# Side-chain swaps in a nanobody designed against a YozE family protein

The target was a YozE family protein from Gammaproteobacteria: MNQRKHEPSNFYVWLLKQTDQKSPIGDLAKDVKIDTFFPRAGSSIEPFKKYLMQKSVDSLVIQALEDAWLKYSESNTSEITGLTRP

The starting nanobody, numbered sequentially along its chain, was: QVQLQESGGGLVQAGGSLRLSCAASAAISSFKYVGWYRQAPGKERAAAAAANSGGVIYAADSVKGRFTISRDNAKNTVYLQMNSLKPEDTAVYYCAARQRFTSFKGYWGQGTQVTVSS

The two are predicted to dock like this:
Amino acid sequence: MNQRKHEPSNFYVWLLKQTDQKSPIGDLAKDVKIDTFFPRAGSSIEPFKKYLMQKSVDSLVIQALEDAWLKYSESNTSEITGLTRP
Amino acid sequence: QVQLQESGGGLVQAGGSLRLSCAASAAISSFKYVGWYRQAPGKERAAAAAANSGGVIYAADSVKGRFTISRDNAKNTVYLQMNSLKPEDTAVYYCAARQRFTSFKGYWGQGTQVTVSS
């Protein structure tokens, strides 16, 4: 059963709503907000991770991205059910 | 121009403790990120522990629970308390003050050697 609301249209839009979090995700979001070249689209973490790796960021930044993707995915019902649906 | 000077490094046995100090020539509160980075021989510089201006603490998984970052704004100094030291903690430790989470741009100290013998 995967009929759940998902208000953010994509990861980028979701991430920009996190700028006020007191966390590594919040700090990532603040930097993304001012980075006009940060990818806006992607169906997986990979384009976002590739972009940050090209900037030669440290591992704490990559961990923040991975944590953000996990939280974004948890706010999306596709991850929650673990059941196969037609 | 901000100058950062590390001190407190040295040789210590495994299981021991050290406290690193980083004295800044300008107010550390003017930077969004202050922290400690380390570079072992043949490896890239990696974050050990950092703090943002709002008090959020960042630590590499390898040092969580063992390293504590703190600051004394009156002395313009950032500290790294290192407990339960392991040989893999051997590195040159650098203090940094930066404005962005996703950039190494900022001020860096010259580094202090920490050597942990088993």

All structures and binding effects below are model predictions, and experiments might show something different.

Step 1. Y33N+R100V+T102S ranked far lower than the starting design, which remained the reference. The binder's Tyr33, in CDR1, had hydrogen-bonded to target Asp27. In CDR3, Arg100 had lain against target Asp31 and Ile34, while Thr102 hydrogen-bonded to Asp31 and touched Val61. All three side chains became smaller, and the variant could not be placed reliably on the target.

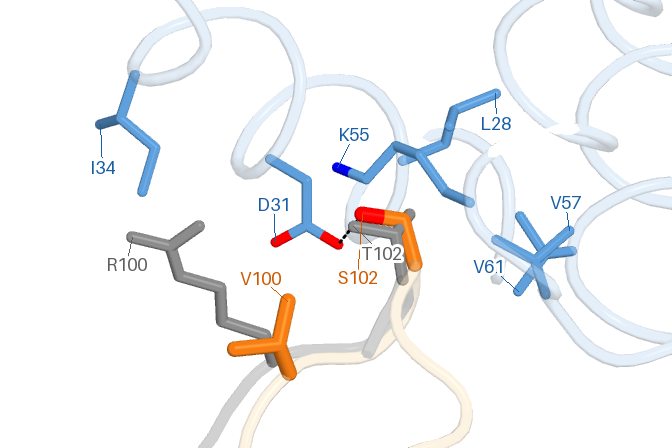
T102S and R100V are shown near target Asp31, Ile34 and Val61, with old side chains gray, new ones orange and target residues blue. Dashes in these pictures mark polar contacts in a single prediction; the text follows the consensus of the predictions, so the two can differ.

Step 2. V56L+R100Y+F104Y came out ahead in the prediction and became the reference. In CDR2, Leu56 met target Ser23 and Pro24, where valine had met Lys22 and Ser23. Tyr100 kept arginine's contacts with target Asp31 and Ile34, and its ring may have suited the nonpolar isoleucine better. Tyr104 retained only Asp58 from the target's Ser56–Asp58 loop, and binder Phe101 lost contact with target Leu60. No single swap could be credited.

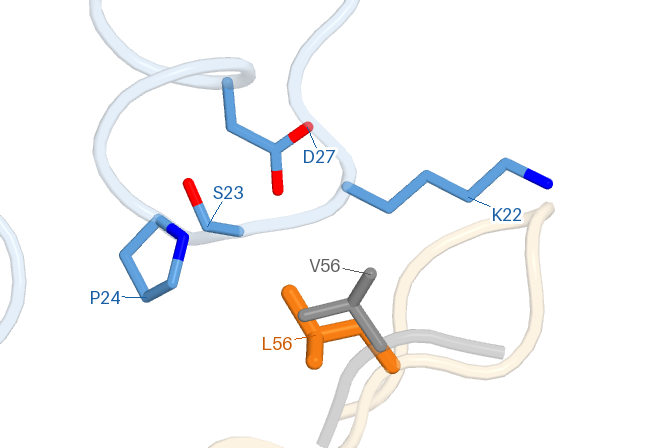
V56L is shown beside target Lys22, Ser23 and Pro24.

Step 3. Computed binding went down with K32P+Y58S. Binder position 32 had no consistent target contact as either residue. Tyr58, in CDR2, had covered target Pro24, Asp27 and Leu60 and hydrogen-bonded to Asp27, whereas serine reached only Leu60. That loss probably outweighed new bonds from binder Tyr37 and Arg98 to target Asp58, although proline might also have disturbed CDR1.

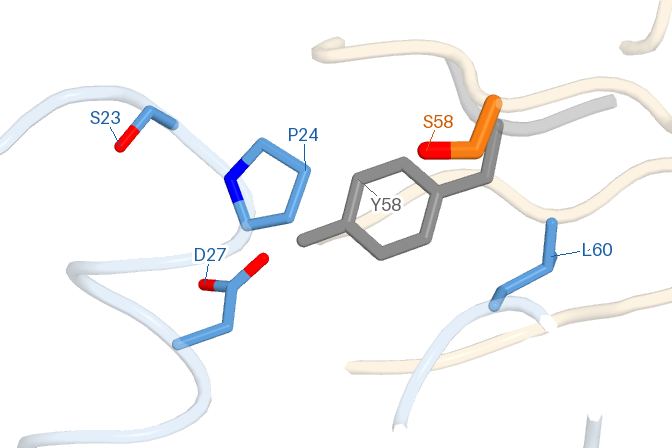
Y58S is shown with target Pro24, Asp27 and Leu60.

Step 4. Y33S+L56F+F101Y was predicted to be severely damaging, and no dependable complex emerged. The binder's Phe101 had occupied a largely nonpolar patch formed by target Pro24, Leu28, Val61 and Ala64, beside Asp27. An added hydroxyl may have fitted poorly there, but the variant also lost the Tyr33 ring and gained bulk at position 56.

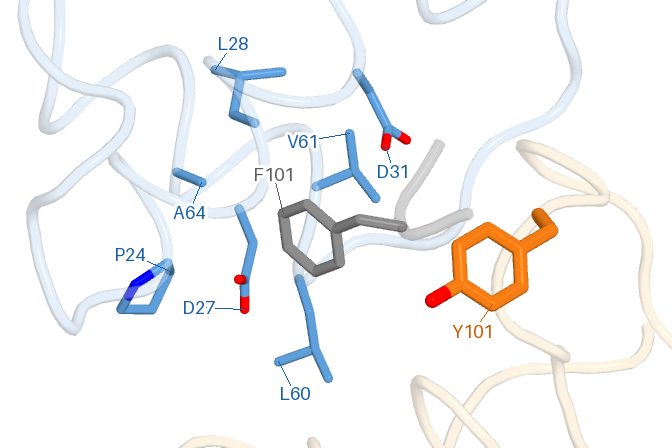
F101Y, laid onto the reference pose, is shown among target Pro24, Leu28, Val61 and Ala64.

Step 5. With Y33T+N52R+L56Q, the modelled interface deteriorated sharply. Tyr33 and the CDR2 residue Asn52 had both hydrogen-bonded to target Asp27. Arginine can pair with aspartate, but it may have been too long for this spot, while glutamine put a polar group where leucine had met target Pro24. The binding geometry was too uncertain to check either idea.

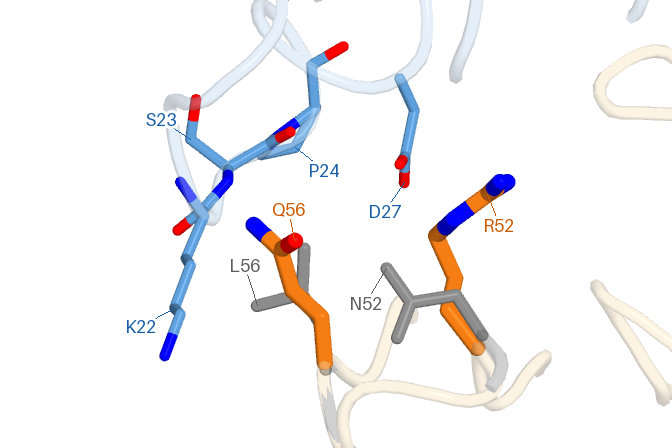
L56Q and N52R, laid onto the reference pose, are shown near target Ser23, Pro24 and Asp27.

Step 6. R98P+F101A+Y104R fell far behind in the prediction, without a trustworthy binding position. Binder Arg98 had only grazed target Asp58, and Tyr104 had rested against that same residue. Alanine at 101 removed the ring from the target's nonpolar patch, a plausible cause, though proline could also have reshaped CDR3.

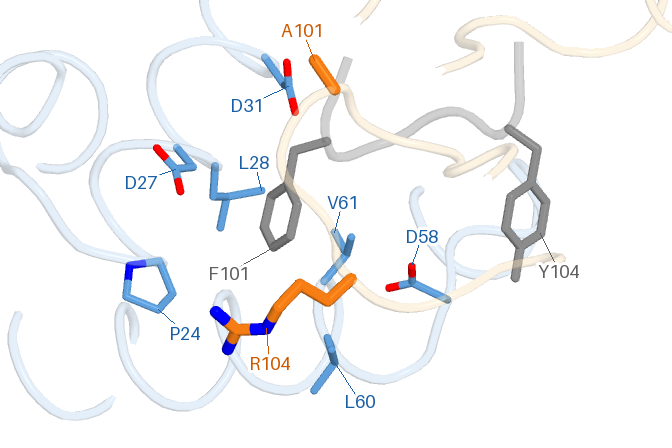
F101A and Y104R are shown with target Leu28, Asp58 and Val61.

Step 7. Y58A+R98H+F101V ranked much lower, and its placement was unresolved. Two binder rings that had shared target Pro24 and Asp27 disappeared together, and histidine shortened the reach toward target Asp58. Valine kept position 101 nonpolar but was probably too short to substitute for phenylalanine.

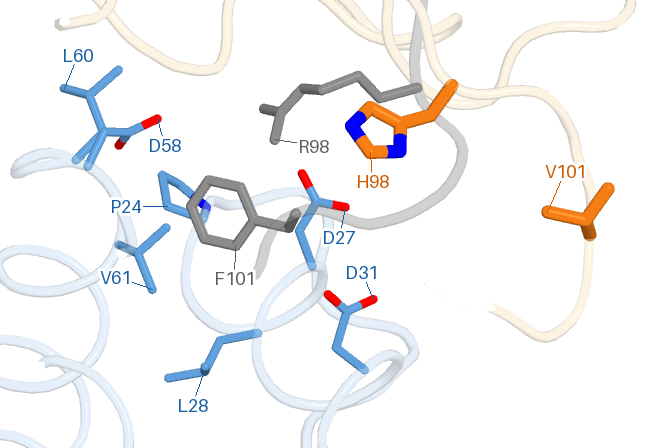
F101V and R98H, laid onto the reference pose, are shown near target Leu28, Asp58 and Val61.

Step 8. Computed binding dropped steeply for Y33W+F101L, which had no convincing bound arrangement. These swaps preserved an aromatic ring at 33 and a hydrophobic group at 101. However, tryptophan lacks tyrosine's hydroxyl for bonding to target Asp27, and leucine lacks a flat ring, so shape may have mattered at either site.

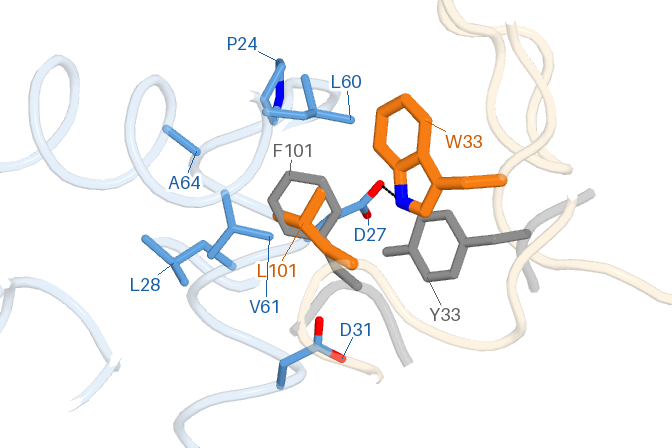
F101L and Y33W are shown with target Asp27, Leu28 and Val61.

Step 9. Y33R+N52S+Y104F came out well behind the reference in the prediction. Ser52 preserved the hydrogen bond to target Asp27, and Phe104 spread across target Ser56, Val57 and Asp58. Arg33 touched Asp27 but formed neither a hydrogen bond nor a salt bridge. The lost tyrosine bond was the clearest suspect, and opposite charge did not appear to replace it.

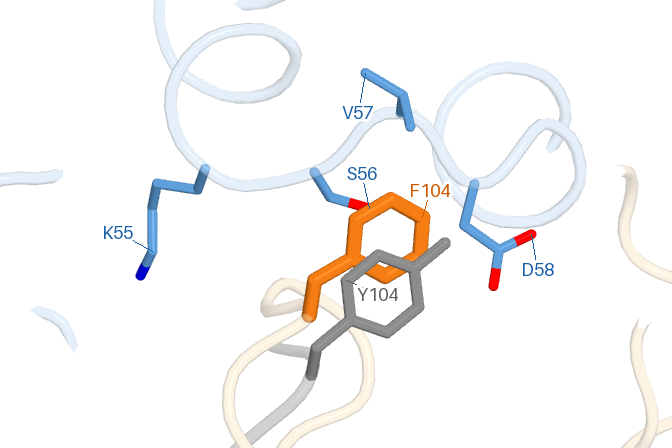
Y104F is shown beside target Ser56, Val57 and Asp58.

Step 10. The prediction for K32W+Y33R+T102E was strongly unfavorable and gave no reliable geometry. Binder Thr102 had hydrogen-bonded to target Asp31 through both backbone and side chain, while touching target Leu52 and Val61. Glutamate would be expected to repel that aspartate. Tyr33 was also replaced, and tryptophan added bulk at a position with no lasting target contact.

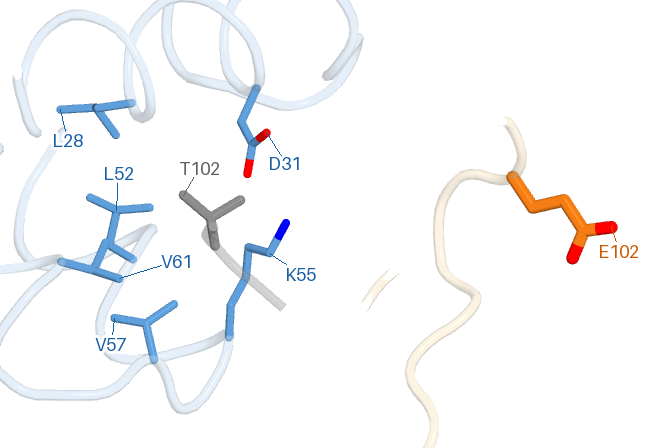
T102E, laid onto the reference pose, is shown near target Asp31, Leu52 and Val61.

Step 11. L56F+Y100N ranked lower than the reference. Phe56 met target Ser23 and Pro24 just as leucine had, but Asn100 only brushed target Asp31 and Ile34. Reduced coverage at 100 was the likelier explanation. Binder Tyr37 gained a hydrogen bond and Arg98 a salt bridge to target Asp58, without making up the difference.

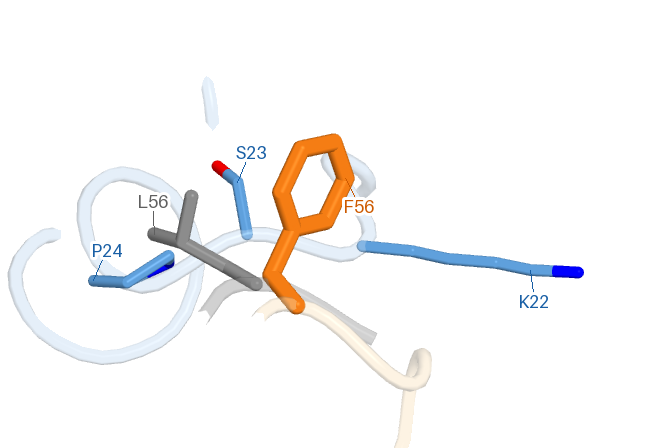
L56F is shown beside target Ser23 and Pro24, with the old binder laid onto the new pose.

Step 12. N52V+F101W+Y104A sent computed binding far down and left the binder's position uncertain. Valine could not supply the side-chain hydrogen bond from Asn52 to target Asp27, and alanine removed the ring beside target Asp58. Tryptophan may have been too large for the nonpolar patch that held Phe101.

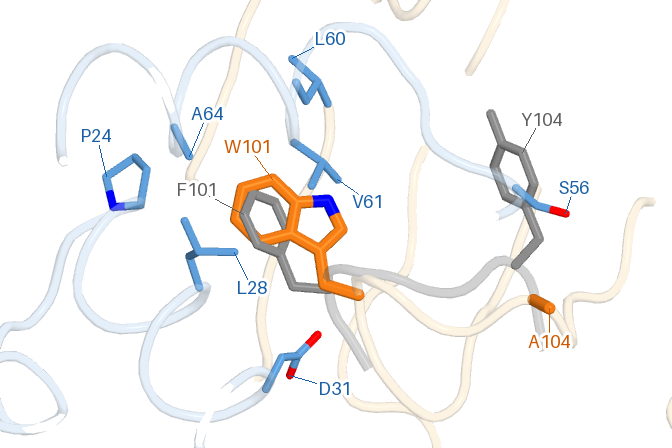
F101W and Y104A are shown with target Ser56, Leu28, Val61 and Ala64.

Step 13. The modelled interface deteriorated greatly with N52T+L56V+Y100R, and the binder shifted on the target. Arg100 still met target Asp31 and Ile34, but Val56 lost regular contact and Thr52 scarcely reached target Asp27. The unchanged Tyr33 and Tyr58 also lost their hydrogen bonds to Asp27, suggesting that these binder residues worked as a group. Binder Tyr37 and Arg98 again gained contacts with target Asp58.

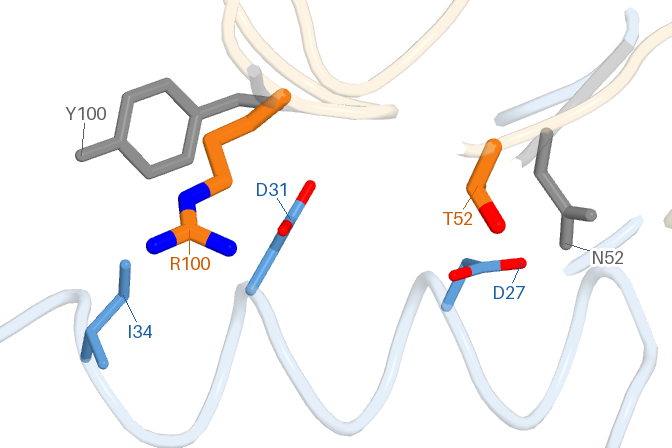
Y100R and N52T are shown with target Asp27, Asp31 and Ile34.

Step 14. L56Q+F101A was predicted to be highly damaging, with no well-defined complex. Both swaps removed nonpolar surface that had met target Pro24, and alanine could hardly span target Leu28, Val61 and Ala64. The result fitted a central role for binder Phe101, though glutamine's share was unknown.

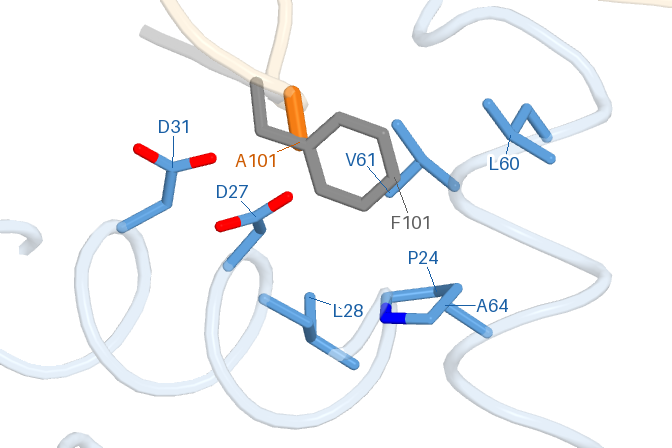
F101A is shown facing target Pro24, Leu28, Val61 and Ala64.

Step 15. Y58M+T102F+Y104N ranked far lower and could not be positioned with confidence. Methionine and phenylalanine lack the hydroxyls with which binder Tyr58 and Thr102 had bonded to target Asp27 and Asp31, respectively. Phenylalanine may also have crowded the small threonine site, while asparagine offered less surface to target Asp58.

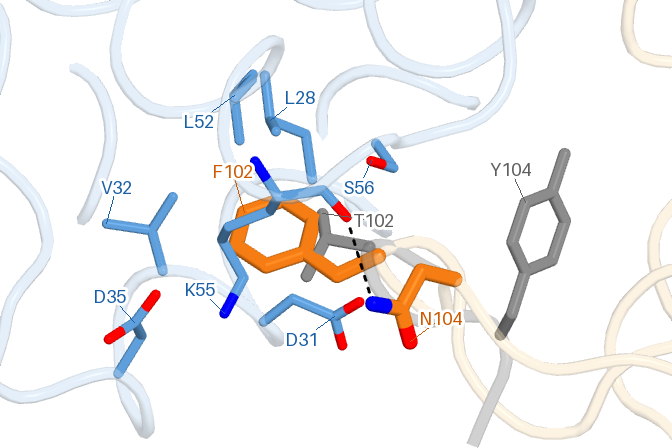
T102F and Y104N are shown near target Asp31, Leu52, Lys55 and Ser56.

Step 16. Computed binding went up with A59K+Y104R, which became the reference. Lys59, in CDR2, only skimmed target Leu60, as alanine had. Arg104 gave up tyrosine's contact with target Asp58 and lightly touched target Ser56. The gains lay elsewhere: binder Arg98 formed a salt bridge with Asp58, framework Tyr37 settled against it, and Phe101 regained target Leu60. Added positive charge may have suited this acidic face, but the swaps were not separated.

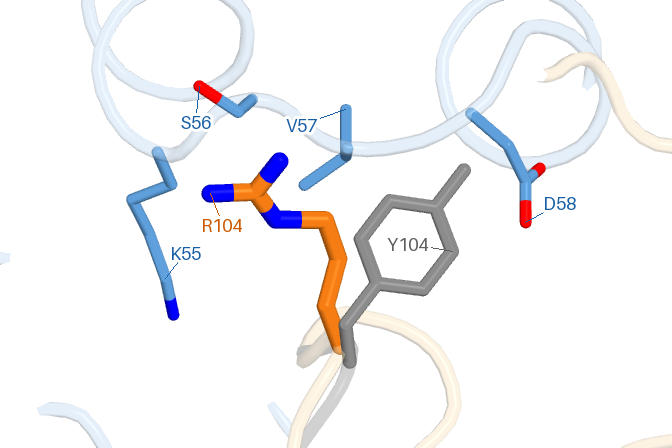
Y104R is shown beside target Lys55, Ser56, Val57 and Asp58.

Step 17. Y58R+K59S came out far behind in the prediction. Arg58 kept contact with target Pro24 and Leu60 and formed a salt bridge with target Asp67, while Ser59 remained marginal. However, both position 58 and the unchanged Tyr33 lost their hold on target Asp27. The new ion pair, and a contact between binder Phe101 and Pro24, apparently could not compensate.

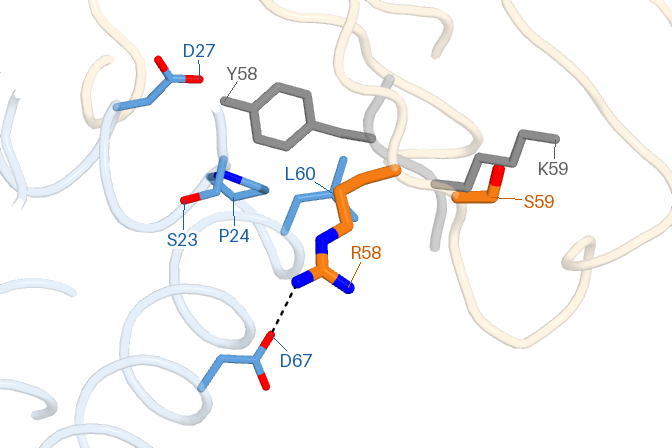
Y58R and K59S are shown with target Asp27, Leu60 and Asp67.

Step 18. K59A+Y100R+R104F ranked much lower than the reference. All three swaps restored starting residues. Ala59 still grazed target Leu60, Arg100 still lay against target Asp31 and Ile34, and Phe104 brushed target Lys55 instead of Ser56. These small contact changes did not explain so large a fall.

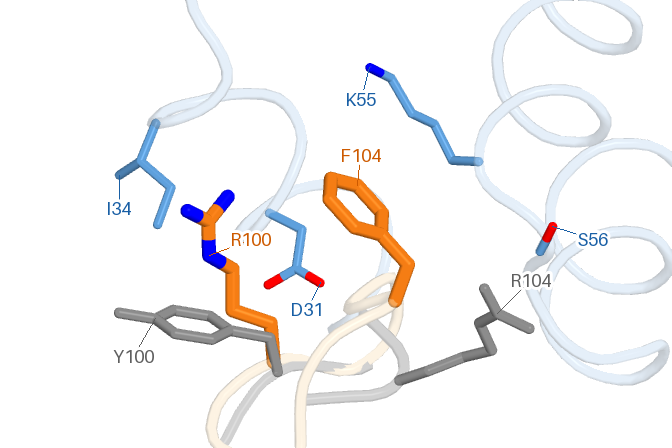
Y100R and R104F are shown near target Asp31, Ile34, Lys55 and Ser56.

The best design was that of step 16, carrying V56L+A59K+R100Y+F104R relative to the start. It ranked higher than the starting nanobody, and its interface was predicted with moderate confidence.

Its sequence was: QVQLQESGGGLVQAGGSLRLSCAASAAISSFKYVGWYRQAPGKERAAAAAANSGGLIYKADSVKGRFTISRDNAKNTVYLQMNSLKPEDTAVYYCAARQYFTSRKGYWGQGTQVTVSS

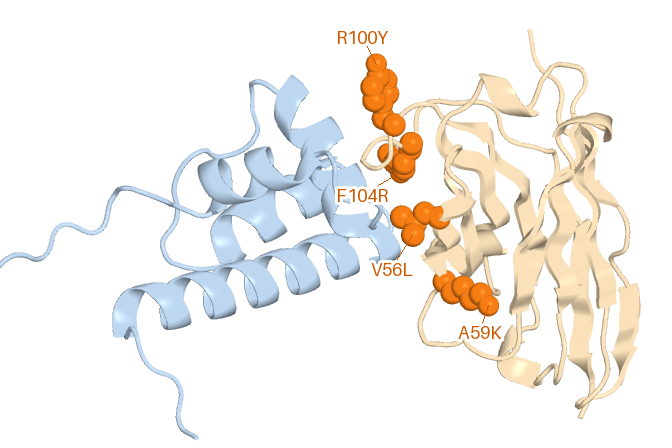
The final complex is shown with the target pale blue, the binder pale orange and the side chains that differ from the start as orange spheres.

The predictions favored a binder that kept phenylalanine at 101, against target Leu28, Leu60, Val61 and Ala64, with its backbone bonded to target Asp31. Around target Asp27 they favored neutral hydrogen-bond donors of the right reach: Tyr33, Asn52 and Tyr58. At 102 they favored threonine, small enough to sit beside target Val61 while bonding to Asp31. Every variant altered at one of these five positions ranked lower, although each carried other swaps too.

The edges allowed more change. The preferred combination had leucine at 56 against target Pro24, tyrosine at 100 over target Ile34, and basic residues at 59 and 104 that made little direct contact. Binder Tyr37, Ala47 and Arg98 met target Asp58, but the Arg98 salt bridge also appeared in lower-ranked variants and was not sufficient alone. The predictions argued against resizing Phe101, shrinking position 100, placing an acidic or bulky residue at 102, and trading the tyrosine hydrogen bonds to target Asp27 for arginine's charge.